Mutations in a minibinder against a Novosphingobium GCN5-like N-acetyltransferase

The target was a GCN5-like N-acetyltransferase from an unclassified Novosphingobium.

Target sequence: MFVRTERMFLRPAWPEDLDDLVEILGEEGVQCTVGVSPLLRDVAGIAAFLNRSSDPRLPHLVMYLRAPDGPRLVGGIALAADEDGGVEISYWIVARYRGRGFAREALRAVMNQARALGYRRVVAKHFAEGLATHRVLESVGFADTGKVHSRYSNARGMEFAARTYVADLATRPWHGLPDADVIAPAPAMCA

Starting binder sequence: METKEERLKKFFKFYGKDFVEILEQLEEVLENSDDPEDIKDAALQLIDFLPFFERGLKKILKKK

Predicted complex (target, then binder):
Amino acid sequence: MFVRTERMFLRPAWPEDLDDLVEILGEEGVQCTVGVSPLLRDVAGIAAFLNRSSDPRLPHLVMYLRAPDGPRLVGGIALAADEDGGVEISYWIVARYRGRGFAREALRAVMNQARALGYRRVVAKHFAEGLATHRVLESVGFADTGKVHSRYSNARGMEFAARTYVADLATRPWHGLPDADVIAPAPAMCA
Amino acid sequence: METKEERLKKFFKFYGKDFVEILEQLEEVLENSDDPEDIKDAALQLIDFLPFFERGLKKILKKK
Repeated sequence: MFVRTERMFLRPAWPEDLDDLVEILGEEGVQCTVGVSPLLRDVAGIAAFLNRSSDPRLPHLVMYLRAPDGPRLVGGIALAADEDGGVEISYWIVARYRGRGFAREALRAVMNQARALGYRRVVAKHFAEGLATHRVLESVGFADTGKVHSRYSNARGMEFAARTYVADLATRPWHGLPDADVIAPAPAMCA
Repeated sequence: METKEERLKKFFKFYGKDFVEILEQLEEVLENSDDPEDIKDAALQLIDFLPFFERGLKKILKKK
């Protein structure tokens, strides 16, 4: 799966991505995360995440900013199997790219792909802290279910309460990737 | 520890698979769409992909 957004190119992870991820995450760590993943705890976990066999229905994408000096790693976004034929979405953003609307931009694009794949329901689980993440999820159609459960936090290295959000995709056929030519630049969304 | 040659073989294996997929998506659009914007989007996807070939190959050739 390849996804082009206004500012980014999303593509399957390659083994060559490991060096970039280790350098950035080792210094700054994983910030602005949704969907806790223990695979981002160390170099071996990151490598396993990057080297997964692609399942076209459960993409694991790295997010790259188009820049004059070449693509720059912004984060990652993935779909994983969830209950009752749904999927859970997870994403992480490199700390220096937080608050610039990249999470919302990627979520919109991947939600459109999930709709095109025929998924009716997407789940997101995030820690109850983080007002910006809450707003990002709601801005792309997630509703707070009020359901809270224990979840492991890679950023904190321990279990914390996680809040469940659900998006219903059963309203329209997919639109595919946004057409950058017909979309006026939106105001930057605070993430 | 992989040799440079082993890294190159893996790179072309992964890149070649993804490159074929992008070309197949472009071909599908050219065959099934008369909308210039769909064709343009498919071409821009290819343009977004190509810098990764150059970057990845340079990393392997420059690393020790």

All structures and binding effects below were predicted by computation, not measured in experiments.

Trial 1. The binder received glutamine in place of Glu21, arginine in place of Asp41 and alanine in place of Arg55. Glu21 had packed on target Phe2, Asp41 had grazed target Arg4, and Arg55 had bonded to target Asp20 and the Pro71 backbone. Predicted binding was far weaker than for the starting design, which remained the running best. No reliable pose emerged, possibly because Ala55 forfeited a salt bridge and Arg41 repelled target Arg4.

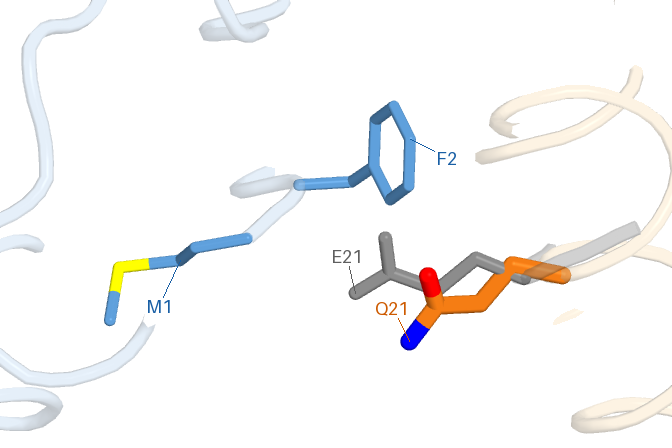
Glutamine in place of Glu21, overlaid on the earlier pose near target Met1 and Phe2, with the old side chain gray, the new one orange and target residues blue. Only one of the repeated predictions is pictured each time, with dashes for its possible hydrogen bonds; the text counts only contacts that most of the models share.

Trial 2. Arginine went in place of Tyr15, which had touched target Trp14, and histidine in place of Phe52, which had nestled among target Phe9, Arg11, Trp14, Tyr64 and Pro71. The pair was predicted to strengthen binding greatly and became the running best. Arg15 added contact with target Pro15 and a salt bridge to Glu16, while His52 preserved the packing and hydrogen-bonded to target Arg11. Either may have helped by adding polar pairing without sacrificing packing.

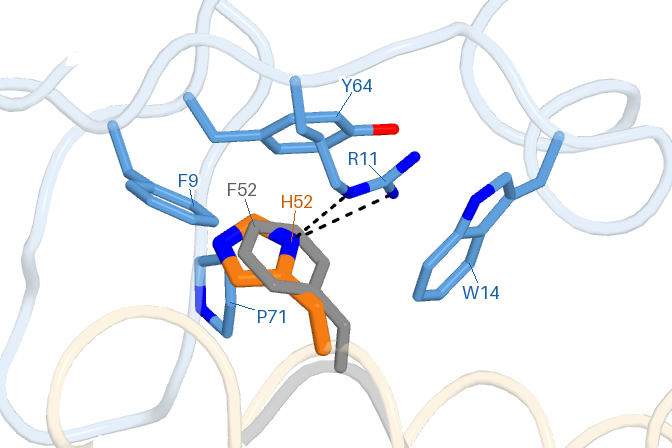
Histidine in place of Phe52, with target Phe9, Arg11, Trp14, Tyr64 and Pro71.

Trial 3. Aspartate was tried in place of Phe49, which had lain against target Phe2, Phe9 and Trp14, with valine in place of His52, the partner of target Arg11. Modelled binding weakened sharply, and both were discarded. The binder had no dependable pose, plausibly because a charge faced aromatic rings and valine could neither fill histidine's space nor supply its hydrogen bond.

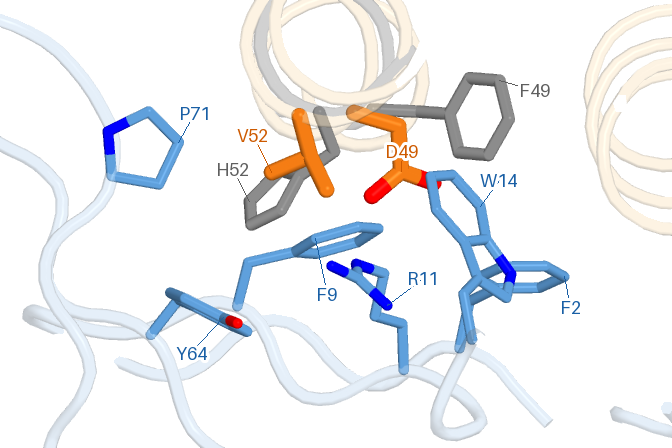
Aspartate in place of Phe49 and valine in place of His52, overlaid on the earlier pose near target Phe2, Phe9, Arg11 and Trp14.

Trial 4. This variant had aspartate in place of Leu44, arginine in place of Pro51 and tryptophan in place of Lys59. The originals had contacted, respectively, target Arg4, Pro71, and both Glu16 and Asp20. A large predicted weakening left the running best unchanged. Asp44 still touched target Arg4, Arg51 found no steady partner, and Trp59 rested on target Glu16 and Asp19. Losing lysine's charge beside these acids may have contributed.

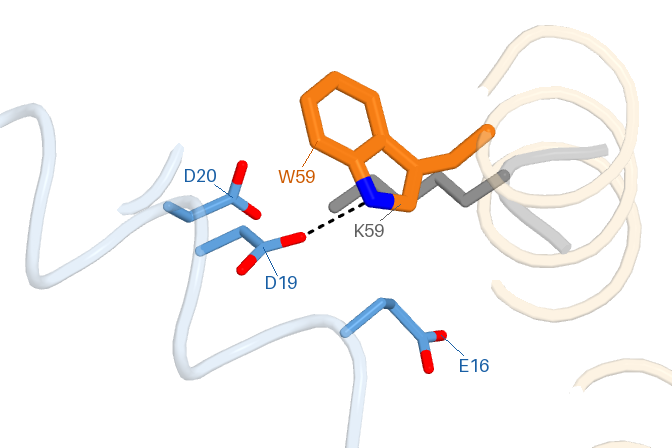
Tryptophan in place of Lys59, with target Glu16, Asp19 and Asp20.

Trial 5. Isoleucine in place of Phe49, at the target's aromatic patch, accompanied arginine in place of Lys59, which had bonded to target Asp20 and the Glu16 backbone. Together they were predicted to weaken binding and were dropped. Arg59 retained those bonds and added a salt bridge to target Asp19, whereas Ile49 lost target Phe2, making the missing ring the likelier cause.

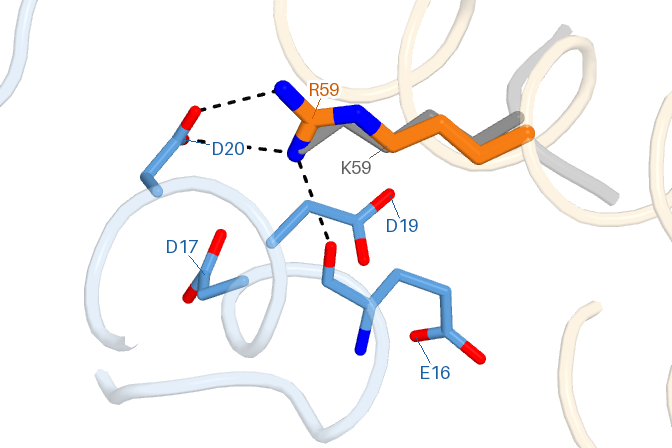
Arginine in place of Lys59, with target Glu16, Asp17, Asp19 and Asp20.

Trial 6. Glutamate was placed alone in place of Asp41, which had only brushed target Arg4. Predicted binding stayed about level, so the running best stood. The longer side chain formed a salt bridge with target Arg4, perhaps one too exposed to water to add much.

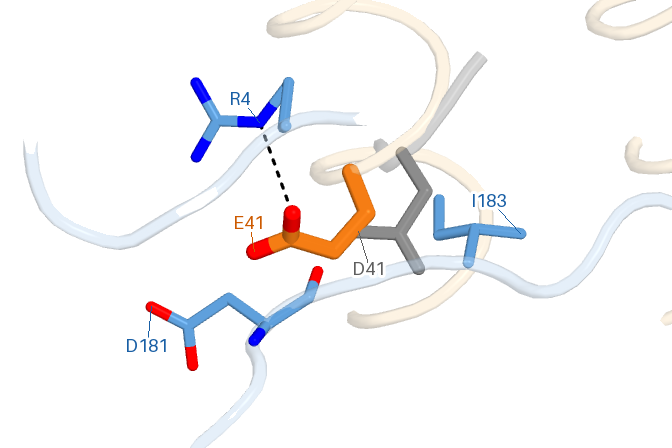
Glutamate in place of Asp41, with target Arg4, Asp181 and Ile183.

Trial 7. Leucine went in place of His52, which had hydrogen-bonded to target Arg11 and packed among its neighbors. The mutation was predicted to weaken binding and was not kept. Leu52 touched the same residues without the hydrogen bond, and binder Arg55 lost its salt bridge to target Asp20. This suggested that hydrophobic packing alone served the site less well than a polar ring.

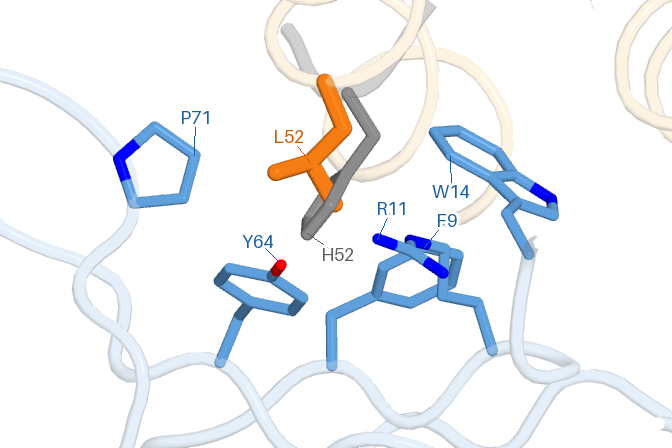
Leucine in place of His52, with target Phe9, Arg11, Trp14, Tyr64 and Pro71.

Trial 8. The mutations were tyrosine in place of Glu21, then barely in reach of target Phe2, and methionine in place of Leu44, which had leaned on target Arg4. Binding was predicted to change little, and neither was adopted. Tyr21 packed on target Phe2 and Met44 on Arg4, so extra packing here brought no evident benefit.

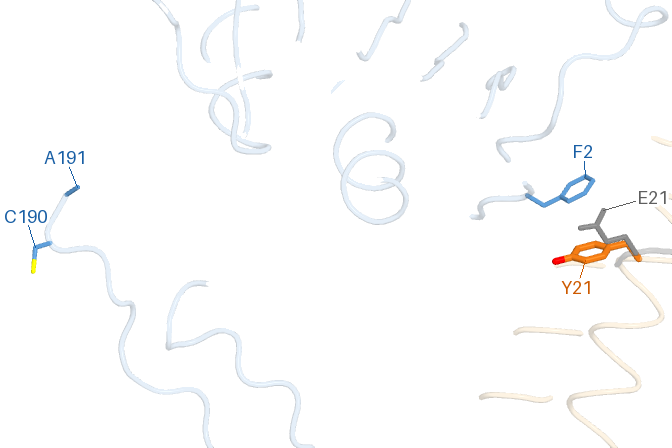
Tyrosine in place of Glu21, with target Phe2, Cys190 and Ala191.

Trial 9. Valine was introduced in place of Gln45, which had lightly touched target Phe2, Arg4, Phe9 and Met189. It was predicted to weaken binding severely and was rejected. Val45 packed on target Phe2 and Phe9, but the pose shifted, and binder Leu44 and Asp48 no longer packed on target Arg4. The local gain may have come at the expense of the wider fit.

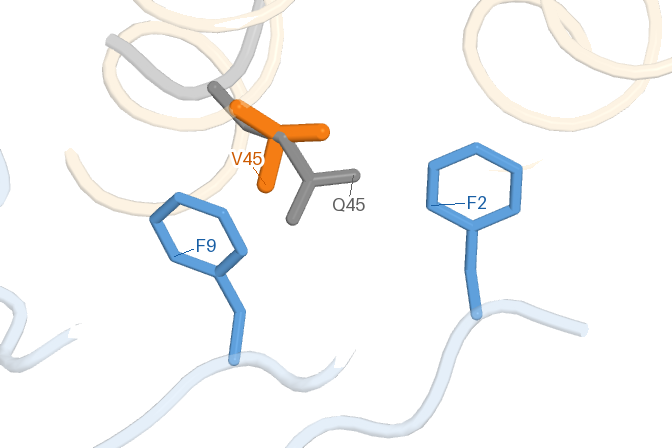
Valine in place of Gln45 near target Phe2 and Phe9, with the old binder overlaid on the new pose.

Trial 10. Phenylalanine went in place of Gln25, which had lacked a steady partner. With predicted binding essentially unchanged, the running best was retained. Phe25 reached Pro185 near the target's C terminus, apparently too peripheral a contact to matter.

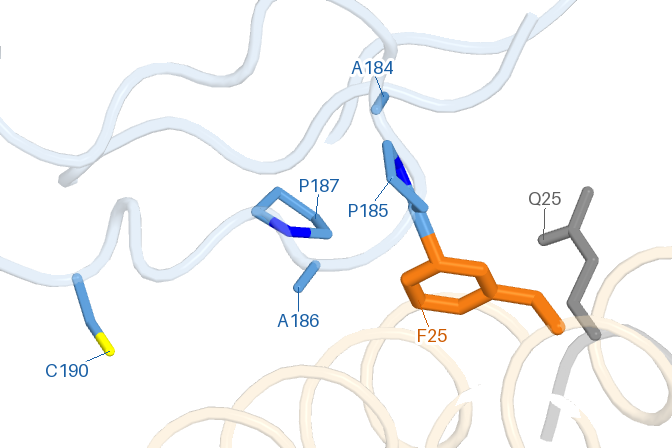
Phenylalanine in place of Gln25, with target Ala184, Pro185, Ala186, Pro187 and Cys190.

Trial 11. Glutamate was tried in place of Phe14, which made no lasting target contact in the running best. This was predicted to strengthen binding and was carried forward. Glu14 also had no partner, and binder Arg15 lost its salt bridge to target Glu16, so the contacts did not explain the gain.

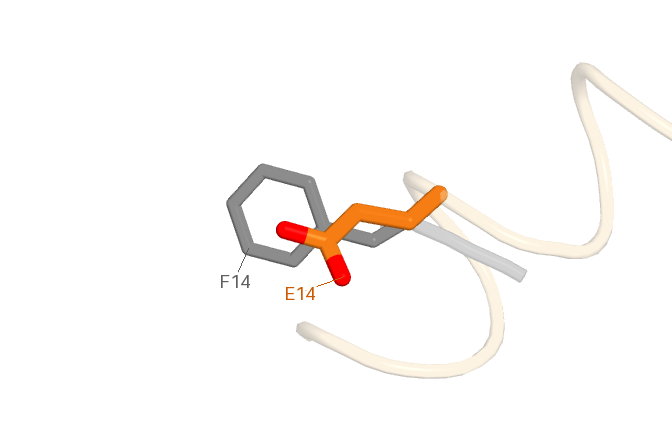
Glutamate in place of Phe14, with no target residue near enough to draw.

Trial 12. The binder took arginine in place of Lys10, asparagine in place of Asp41 and glycine in place of Leu44. Of these, only Leu44 had held a steady contact, with target Arg4. Stronger predicted binding made this variant the running best. Arg10 packed on target Pro15 and paired with Glu16, Asn41 skimmed target Arg4, and the Gly44 backbone hydrogen-bonded to that arginine. Removing leucine may have opened access to the backbone, though no mutation was isolated.

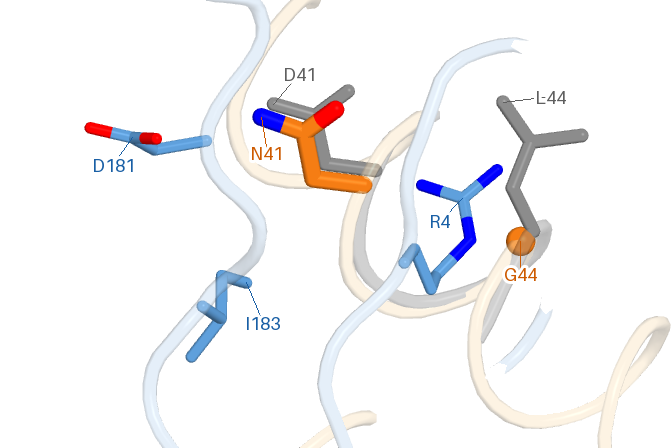
Glycine in place of Leu44 and asparagine in place of Asp41 near target Arg4, with the old binder overlaid on the new pose.

Trial 13. Valine in place of Asp18 was combined with phenylalanine in place of Asp48 and methionine in place of Phe49. Asp18 had touched target Phe2, Asp48 had formed salt bridges with target Arg4 and Arg66, and Phe49 had covered the aromatic patch. Predicted binding fell steeply, and the set was abandoned. No trustworthy pose remained, conceivably because the target arginines had lost their counter-charge and the patch its ring.

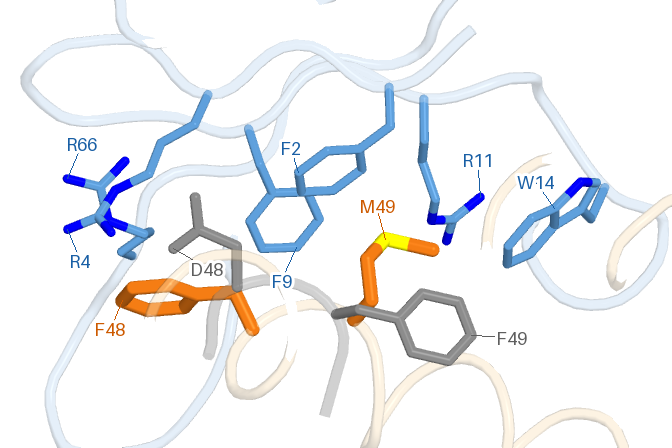
Phenylalanine in place of Asp48 and methionine in place of Phe49, with target Phe2, Arg4, Phe9, Trp14 and Arg66.

Trial 14. Glutamate went in place of Asp18, beside target Phe2, and threonine in place of Gln45, loosely against target Phe2, Arg4 and Phe9. The predicted effect on binding was negligible, and the running best stayed. Both new residues reproduced the old contacts. Threonine is shaped like the valine of trial 9, so its hydroxyl may have made it more tolerable, although the surrounding sequence also differed.

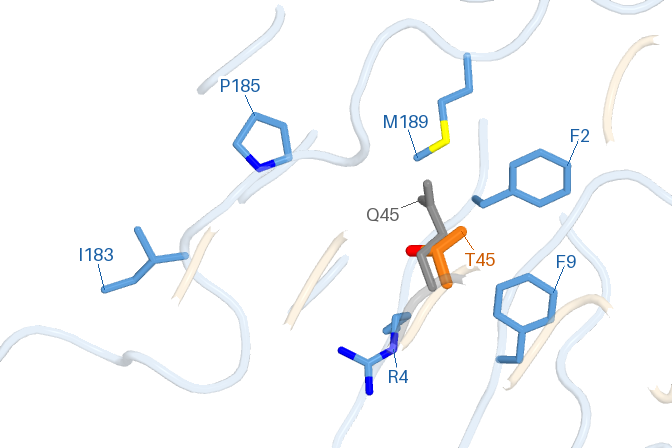
Threonine in place of Gln45, with target Phe2, Arg4, Phe9 and Met189.

Trial 15. Methionine was tested in place of Arg15, which had packed on target Trp14, with valine in place of Phe49, which had spanned target Phe2, Phe9 and Trp14. The combination was predicted to weaken binding greatly and was set aside. Met15 touched target Trp14 and Pro15, but Val49, like isoleucine earlier, missed target Phe2. Lost reach, or the lost charge at binder position 15, could have been responsible.

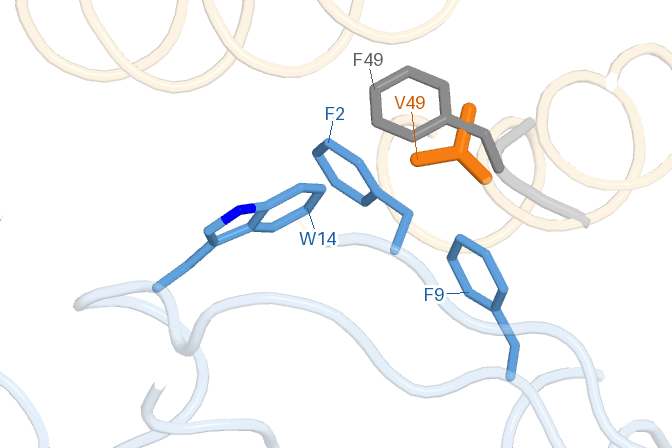
Valine in place of Phe49, with target Phe2, Phe9 and Trp14.

Trial 16. This variant carried asparagine in place of Phe11, leucine in place of Lys17 and leucine in place of Ile60. Phe11 and Ile60 had both packed on target Glu16, while Lys17 had no steady contact. Binding was predicted to be much weaker, and none was retained. Asn11 touched target Pro15 instead, and neither leucine engaged the target, suggesting that the packing around target Glu16 had mattered.

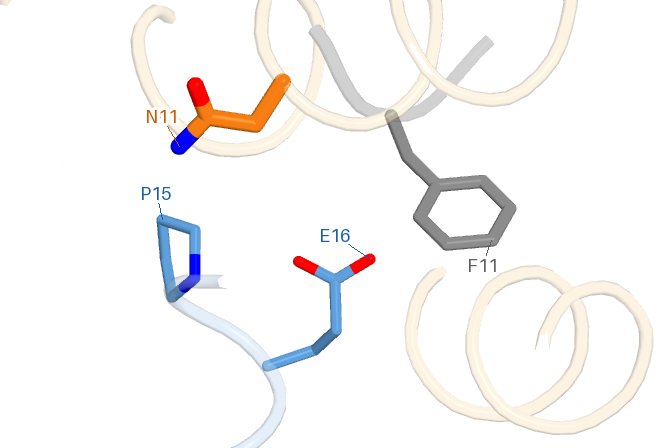
Asparagine in place of Phe11, with target Pro15 and Glu16.

Trial 17. The binder received valine in place of Ile22, threonine in place of Gln45 and alanine in place of Pro51. Ile22 had packed on target Phe2, Gln45 had brushed it, and Pro51 had touched target Pro71. These mutations were predicted to strengthen binding and entered the running best. Val22 and Thr45 packed on target Phe2, Ala51 had no steady partner, and binder Glu21 and Gln25 gained hydrogen bonds to the backbone of target Met1 and Phe2, respectively. Smaller side chains may have let the target's N terminus settle closer, and alanine may have steadied the second helix.

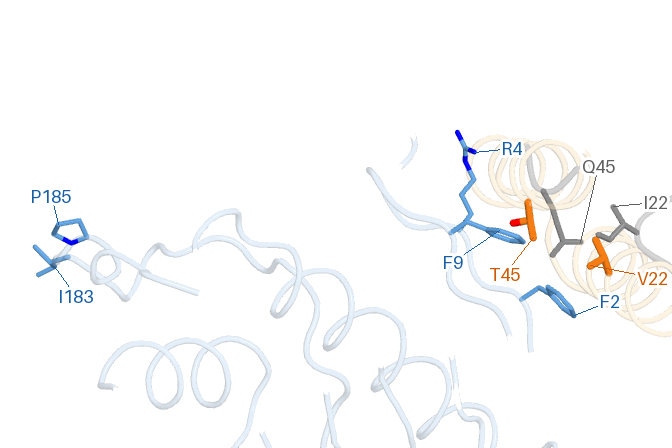
Threonine in place of Gln45 and valine in place of Ile22, with target Phe2, Arg4 and Phe9.

The overall best design came from trial 17 and included the mutations of trials 2, 11 and 12. It was predicted to bind far more strongly than the starting design.

Final binder sequence: METKEERLKRFFKERGKDFVEVLEQLEEVLENSDDPEDIKNAAGTLIDFLAHFERGLKKILKKK

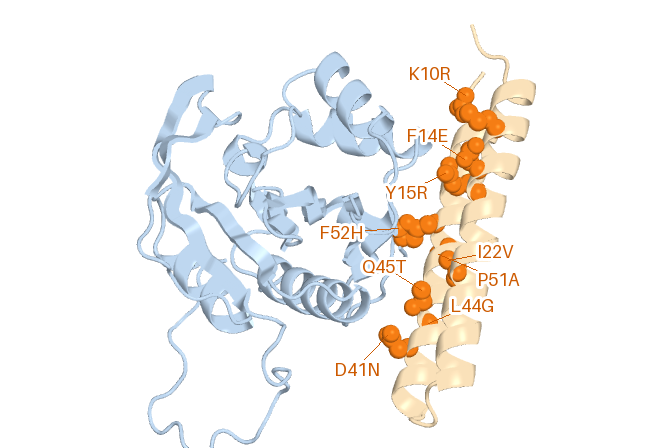
The final complex, with the target pale blue, the binder pale orange and side chains differing from the start shown as orange spheres.

The predictions favored an aromatic center bordered by complementary charges. Binder Phe49 spanned target Phe2, Phe9 and Trp14, and every variant lacking it fared worse, although it was never mutated alone. Binder His52 supplied a ring that could both pack and hydrogen-bond to target Arg11. Around them, the favored designs kept acidic Asp48 facing target Arg4 and Arg66, basic Arg55 and Lys59 facing the target's Asp19–Asp20 patch, and hydrophobic Phe11 and Ile60 against target Glu16. Binder Arg15 and Asp18 flanked target Trp14, while compact Val22, Gly44 and Thr45 accommodated the target's N-terminal loop.

The predictions argued against leucine at binder position 52, valine at 45, and combinations that removed the ring at 49 or the charges at 48, 55 or 59. Extra peripheral contacts from binder positions 21, 25 and 41 did not in themselves improve predicted binding.